# Fitting a nanobody to a charged helical surface on a SPOR domain protein

The site posed a problem of mixed chemistry. Its helices presented valine, isoleucine and methionine among aspartate and arginine, and the adjoining loops were largely polar. A binder had to cover the hydrophobic side chains without stranding the nearby charges away from water or a partner.

The target was a SPOR domain-containing protein from Pseudoxanthomas: MRREQKQVFLLHLGSRQSIGPDDLRVIWATACESGDVHVSRRVQQSSVDGTRPCYGLWVRRTFNRVAAEERLRAMLDARGYLFTLTPMPI

The starting binder was a nanobody of 117 residues: QLQLVESGGGLVQAGGSMRLSCAASGSISGYLMGWHRQAPGKQRELVAAIDGPFTYHDDSVKGRFTISRDNTKNTVYLQMNSLKVEDTAVYYCARGNPLPQDDSNYWGQGTQVTVSS

A model of the two together, with the target as the first chain:
């Protein structure tokens, strides 16, 4: 797609944890040092209980993925989140 | 219950500077803090955010506005330089809540910033 945005990470939080979509967008923008970002709520795949939130993390332009990941992990770790961060294929 | 009180707004000529303050009634250490603004007839937009050592500034204000905080005073600041007429808005301070009790987001009452040409 030539829409300029692509998903670069899939974020799963621990069960019974969540981040408001506005707060997560601010966190992601801060990690990327760019406001040119997007967060989408993903439908949880095989979970029948729906207790583990899942989010797509998107950017519109080239970014330093390693640095953004390090900052994102630091911000989530500092708040005691349990999470997995899955990189999407480039 | 946390209270956020903004101050420092007012009337300023284009090109001028102004510093907004947001005093919290409780600790802001470890929380995501932000400044938002809402111009007449527009939706509220994020202007800047601070989370520990990390900061964010919207592209429309980058290089002109700087967010900072003083955890010992439970206060967040927005230094605004090179103000433009389009910066005219009510500015709101907010503390994000990153845990499952999401309805407890805290917002100030806002402070008016008016930039005249």
């Amino acid at each position: 797609m030539r829409r300029e945005q692509k998903q670069v990470f899939l974020l799963h939080l621990g069960s019974r944890q969540s981040i408001g979509p506005d707060d997560l967008r601010v966190i992601w923008a801060t990690a990327c040092e760019s406001g040119d970002v997007h967060v989408s709520r993903r439908v949880q795949q095989s979970s029948v209980d729906g207790t583990r939130p899942c989010y797509g993390l998107w950017v519109r332009r080239t970014f330093n993925r390693v640095a953004a990941e390090e900052r994102l992990r630091a911000m989530l770790d500092a708040r005691g989140y349990l999470f997995t961060l899955t990189p999407m294929p480039i | 219950q946390l209270q956020l009180v903004e101050s420092g707004g007012g009337l300023v000529q284009a090109g001028g500077s102004m510093r907004l303050s947001c005093a919290a009634s409780g600790s802001i250490s470890g929380y995501l803090m932000g400044w938002h603004r809402q111009a007449p007839g527009k939706q509220r937009e994020l202007v800047a955010a601070i989370d520990g050592p990390f900061t964010y500034h919207d592209d429309s204000v980058k290089g002109r506005f700087t967010i900072s905080r003083d955890n010992t005073k439970n206060t967040v600041y927005l230094q605004m330089n090179s103000l433009k007429v389009e910066d005219t808005a009510v500015y709101y301070c907010a503390r994000g809540n990153p845990l499952p009790q999401d309805d407890s987001n805290y917002w100030g009452q806002g402070t008016q910033v008016t930039v005249s040409s």

Numbering ran sequentially along each chain and followed no antibody scheme. All structures and outcomes here were computed predictions, and none was confirmed by experiment. Each round edited the incumbent, meaning the best binder so far.

## Round 1: D51→T

Binder D51, in CDR2, lay against target M75 and formed a salt bridge with target R79. D51→T was predicted to impair binding. The variant could not be placed reliably on the target. Threonine is neutral, so losing the charge pair was a plausible cause.

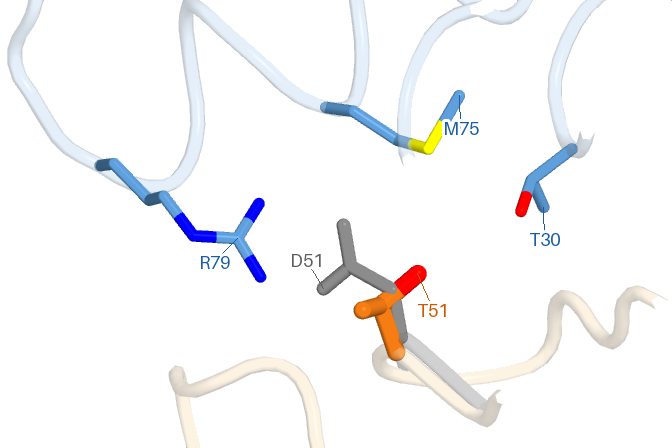
D51→T overlaid on the earlier pose, with the old side chain gray, the new one orange, and target T30, M75 and R79 blue. These views use one predicted model apiece and draw its polar contacts as dashes; the text follows the consensus of the predictions, so the two can differ.

## Round 2: D51→E and N97→H

D51, the partner of target R79, was lengthened, and CDR3 residue N97, whose backbone hydrogen-bonded to target D23, became histidine. Predicted binding, given these edits, dropped. No dependable pose emerged. Glutamate kept the charge but may have misplaced it, or the histidine may have been responsible.

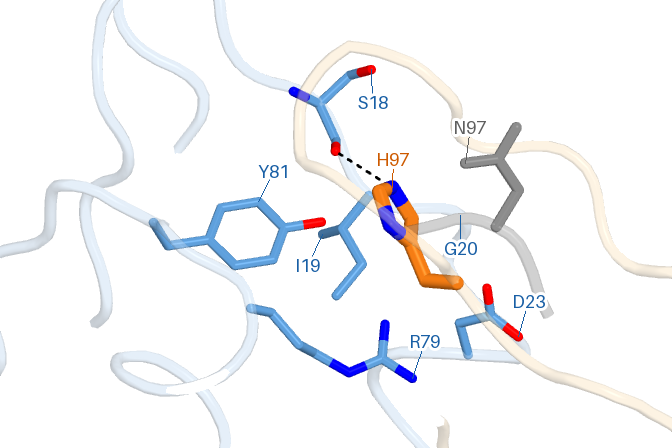
N97→H with target S18, D23, R79 and Y81.

## Round 3: Y31→M and P100→L

Y31 in CDR1 only grazed target R79, while P100 in CDR3 rested on target Q17. Under the two edits, modelled binding was worse. The new contacts were uncertain. Removing proline could have loosened the loop, though its effect was not separated from that of losing the tyrosine.

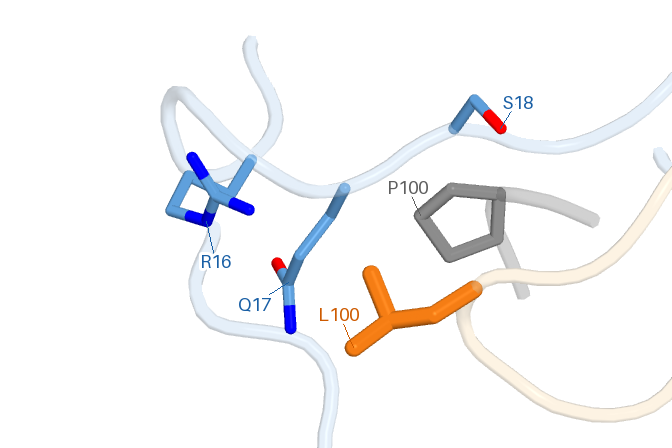
P100→L with target R16, Q17 and S18.

## Round 4: Y56→W and P98→Y

Y56 in CDR2 covered target A29, T30, S34 and G35. P98 in CDR3 met target R79 and Y81, with a backbone hydrogen bond to the latter. With both enlarged, the binder was expected to bind less well. Its placement was unresolved, so crowding by either ring remained a guess.

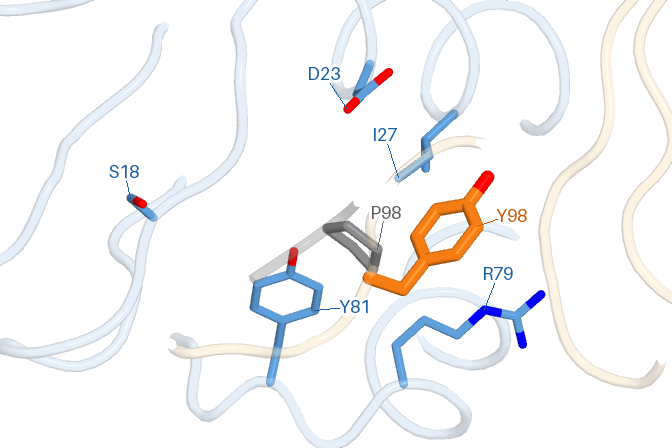
P98→Y with target D23, I27, R79 and Y81.

## Round 5: D51→E and Y56→F

This round extended the acid facing target R79 and removed the hydroxyl from the ring over target A29 and T30. The pair probably impaired binding, according to the prediction, and left no trustworthy pose. D51→E had now appeared in two losing variants, consistent with a preference for the shorter acid, but neither isolated it.

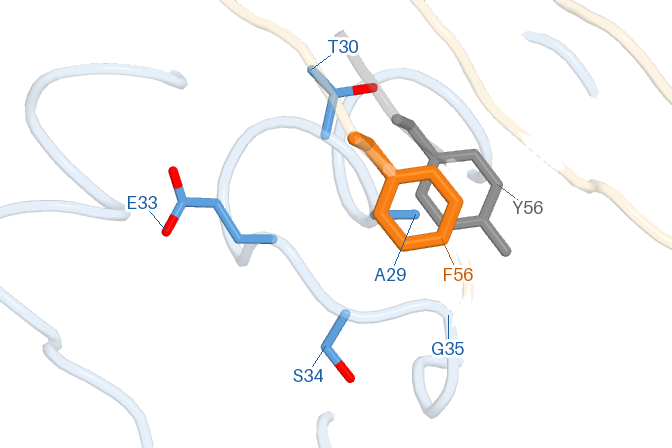
Y56→F with target A29, T30, E33, S34 and G35.

## Round 6: A49→N and P100→Y

A49 in CDR2 lightly touched target V26 and T30, and P100 leaned on target Q17. Computed binding fell with these replacements. The geometry was too uncertain to show why. A polar amide beside valine or a less rigid CDR3 could each have carried a cost.

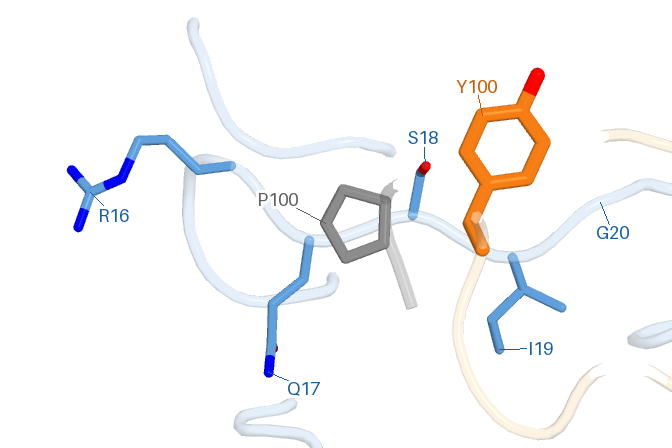
P100→Y with target R16 through G20.

## Round 7: A49→L and G96→K

Two small residues grew: A49, near target V26 and T30, and G96 in CDR3, which just reached target D23. Under these edits, predicted binding was poorer. Leucine near valine and lysine near aspartate looked complementary, but no reliable complex was obtained. One of them may not have fitted the available space.

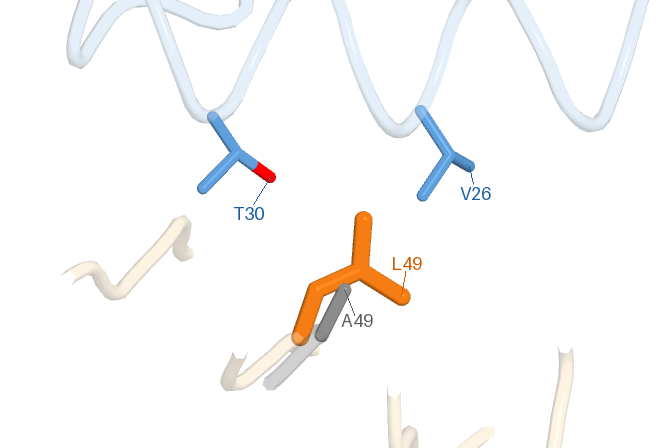
A49→L with target V26 and T30.

## Round 8: Y56→R

The tyrosine spanning target A29, T30, S34 and G35 was changed alone. Given arginine there, the binder was expected to bind more weakly. Its contacts could not be assigned. A strongly hydrated, charged group presumably made a poor cover for these small, neutral residues.

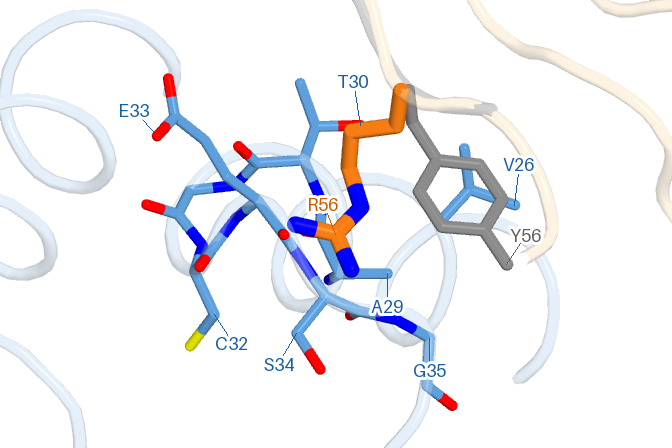
Y56→R overlaid on the earlier pose, with target V26 and A29 through G35.

## Round 9: F54→Y

F54 in CDR2 sat against target R71, A74 and M75. F54→Y was predicted to weaken binding, and the pose became doubtful. The only addition was a hydroxyl, which suggested that this patch lacked either room or a hydrogen-bond partner for it.

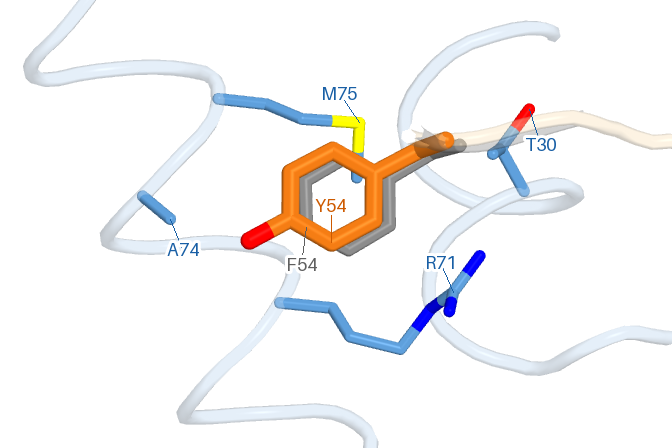
F54→Y with target T30, R71, A74 and M75.

## Round 10: Y56→E and G96→N

Y56, lying across target A29, T30, S34 and G35, became an acid, and G96, at the edge of target D23, gained an amide. Modelled binding declined, leaving the starting design as the incumbent. There was no firm pose to interpret, although repulsion between the new glutamate and target E33 was conceivable.

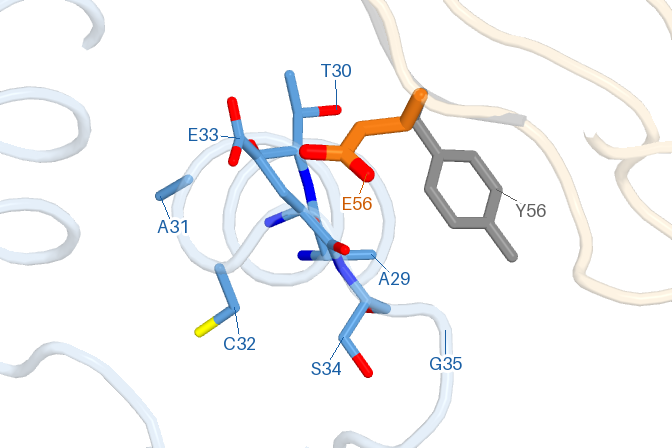
Y56→E overlaid on the earlier pose, with target A29 through G35.

## Round 11: T55→Q and G96→H

T55 in CDR2 made only glancing contact with target T30, as G96 did with target D23. Under this pair, predicted binding was far better, and both edits entered the incumbent.

H96 hydrogen-bonded to target D23 and packed against both it and target V26, whereas Q55 remained peripheral. Binder L32 gained contact with target I27 and binder N105 bonded to target D23, while binder P98 lost its packing against target Y81. Histidine seemed the likelier contributor, since its ring can bond to an acid while covering a neighbouring valine, but it was not tested alone.

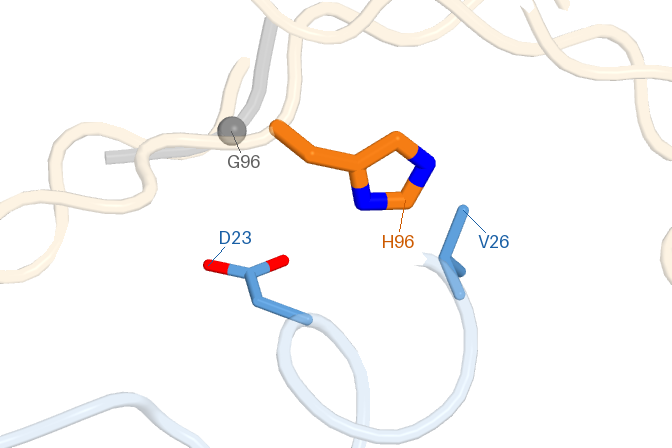
G96→H with target D23 and V26.

## Round 12: L32→D and H96→Y

L32 in CDR1 covered target V26 and I27, and H96 engaged target D23 and V26. With both replaced, the binder was expected to bind far less well, and the incumbent stood. No credible pose was found. Aspartate probably put charge against hydrophobic surface, and tyrosine may have been too long to preserve the bond to target D23.

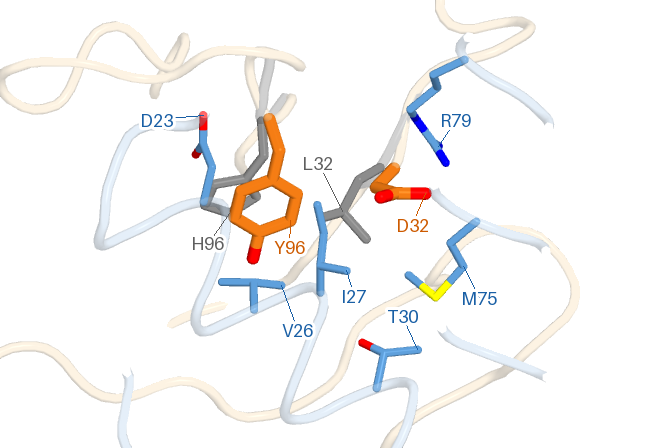
L32→D and H96→Y overlaid on the earlier pose, with target D23, V26, I27 and T30.

## Round 13: N97→S and L99→G

In the incumbent's CDR3, N97 only brushed target D23, and L99 skimmed target S18 and Y81. Shrinking both was predicted to improve binding, and the pair was carried forward.

The new residues also touched lightly, S97 at target D23 and R79, and G99 at target R79 and Y81. Elsewhere, binder P100 gained packing against target G80, and framework K62 bonded to the backbone of target E33. The benefit may have been indirect, with smaller residues letting the loop settle.

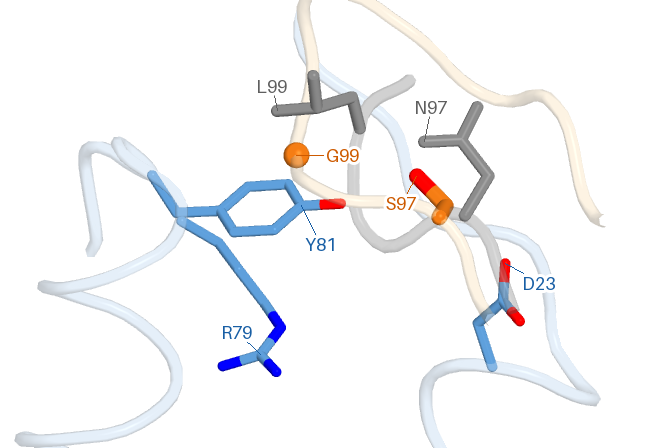
N97→S and L99→G with target D23, R79 and Y81.

## Round 14: G30→E and P98→W

G30 in CDR1 and P98 in CDR3 each made marginal contact with target R79. Computed binding, given these edits, dropped sharply, and neither was kept.

Yet E30 formed a backbone hydrogen bond to target R79, and W98 reached target I19, I27, M75, L76 and R79. Binder H96 gained packing against target D23, while binder P100 lost it against target Y81. These contacts did not explain so large a fall. Replacing glycine or proline may have strained a loop.

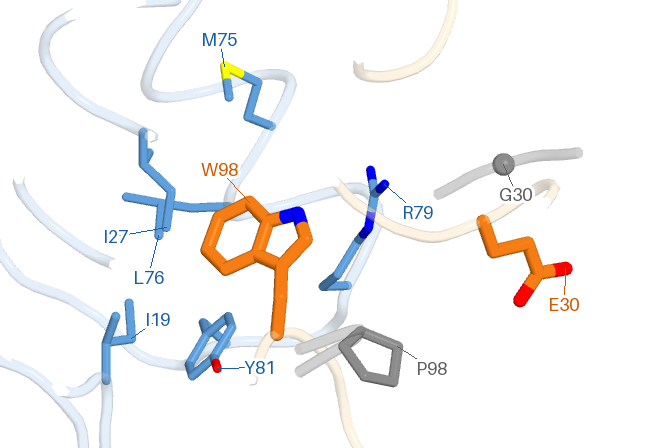
G30→E and P98→W with target I19, I27, M75, L76, R79 and Y81.

## Round 15: P98→W and P100→W

P98 grazed target R79, and P100 rested against target Q17, G80 and Y81. With tryptophan at both positions, modelled binding was worse, so the prolines stayed.

W98 contacted target I27, M75, R79 and Y81, with a backbone bond to the last. W100 retained target Q17 and Y81 but not G80, and the backbone of binder G30 bonded to target R79. The prolines may have been worth more in shaping the loop than the tryptophans were in added surface.

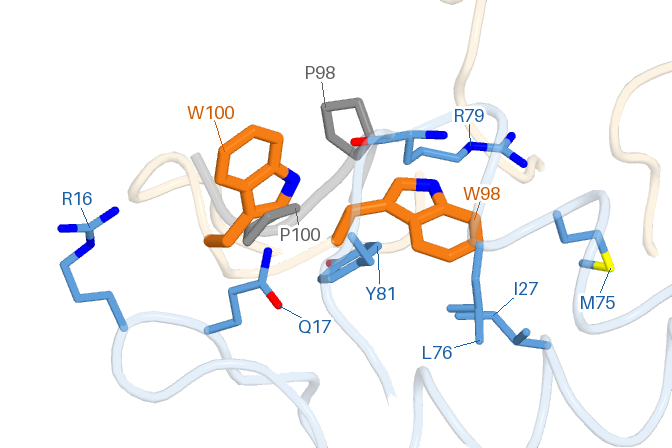
P98→W and P100→W with target Q17, I27, M75, R79 and Y81.

## Round 16: A49→V and Y56→V

A49 scarcely reached target V26 and T30. Y56 now covered target A29, T30, E33, S34 and G35 and hydrogen-bonded to that glycine's backbone. Given two valines, the binder was expected to bind less well, and the incumbent was retained.

V49 packed against target V26, but V56 held only target E33 and S34. Binder R44 and H96 gained contacts with target D22, and binder S97 with target D23. Meanwhile binder D51 lost target M75, and binder F54 lost target R71 and A74. This suggested that the nanobody had shifted at the expense of CDR2.

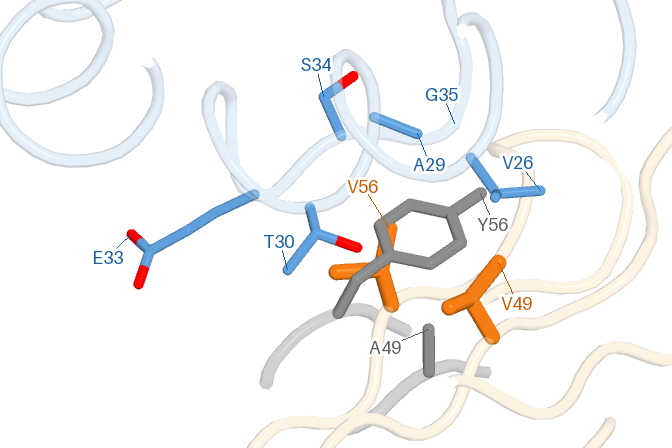
A49→V and Y56→V with target V26, A29, T30, E33, S34 and G35.

## Round 17: F54→I and Y56→N

Both CDR2 rings were replaced: F54 on target R71, A74 and M75, and Y56 on the patch between target A29 and G35. The edits were predicted to impair binding and were dropped.

I54 touched target T30 and R71 but lost A74 and M75. N56 kept most of the tyrosine's neighbours and bonded to the backbone of target S34 instead of G35. Reduced hydrophobic coverage at either position was a reasonable explanation.

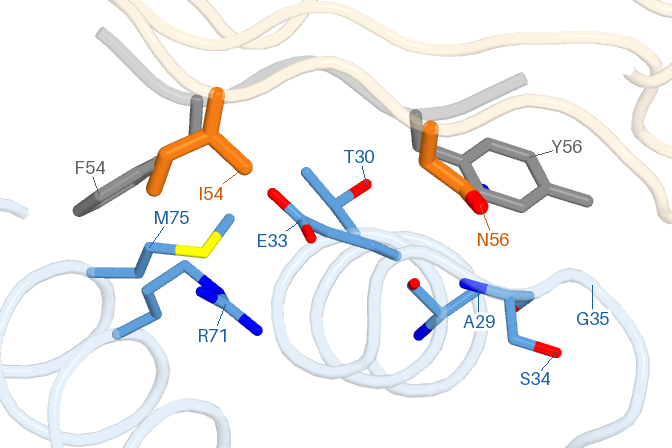
F54→I and Y56→N with target A29, T30, S34, G35, R71 and M75.

## Round 18: Y56→M

Y56, with its packing between target A29 and G35 and its bond to the G35 backbone, was edited alone. Predicted binding, given methionine, rose, and the variant became the incumbent.

M56 lay against target A29, T30, E33 and S34, giving up G35, while framework D59 gained a hydrogen bond to target S34. A long, flexible, nonpolar side chain may have covered this patch while letting the framework approach. The tyrosine's own hydrogen bond appeared dispensable.

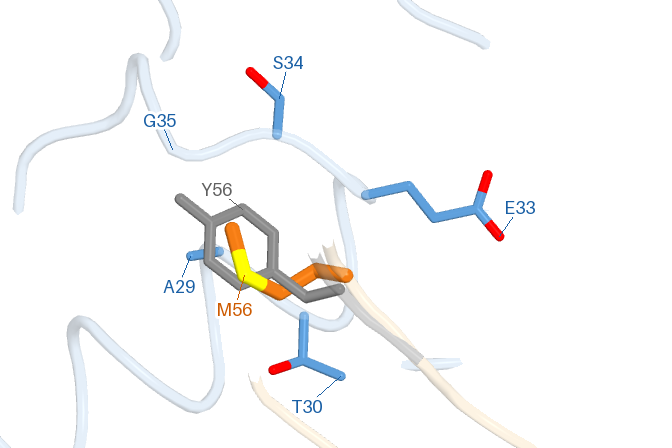
Y56→M with target A29, T30, E33, S34 and G35.

## The design with T55→Q, Y56→M, G96→H, N97→S and L99→G

The best design overall was predicted to bind far better than the start, with a confidently modelled interface.

Its sequence was: QLQLVESGGGLVQAGGSMRLSCAASGSISGYLMGWHRQAPGKQRELVAAIDGPFQMHDDSVKGRFTISRDNTKNTVYLQMNSLKVEDTAVYYCARHSPGPQDDSNYWGQGTQVTVSS

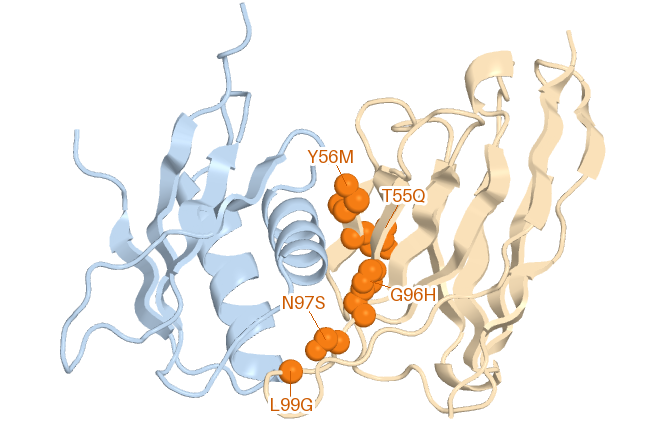
The final complex, with the target pale blue, the binder pale orange and side chains that differ from the start as orange spheres.

## What this target wanted from a binder

The predictions favored hydrophobic cover with polar partners close by. Binder L32 and framework L46 covered target V26, with L32 also reaching target I27, while binder H96 and N105 hydrogen-bonded to target D23. Binder F54 offered a plain aromatic ring to target R71, A74 and M75, and the short acid D51 paired with target R79.

At binder position 56, the predictions preferred methionine to tyrosine, and tyrosine to arginine. Framework D59 bonded to target S34 and R61, and framework K62 to the backbone of target E33, although each also lay near a like charge. In CDR3, the favored arrangement had small residues at 97 and 99 and prolines at 98 and 100, with P100 against target Q17, G80 and Y81.

Single edits argued against threonine at binder position 51, tyrosine at 54 and arginine at 56. Paired edits cautioned, less directly, against charge at 32, larger residues at 49 and bulky replacements for the CDR3 prolines, even where these added contacts.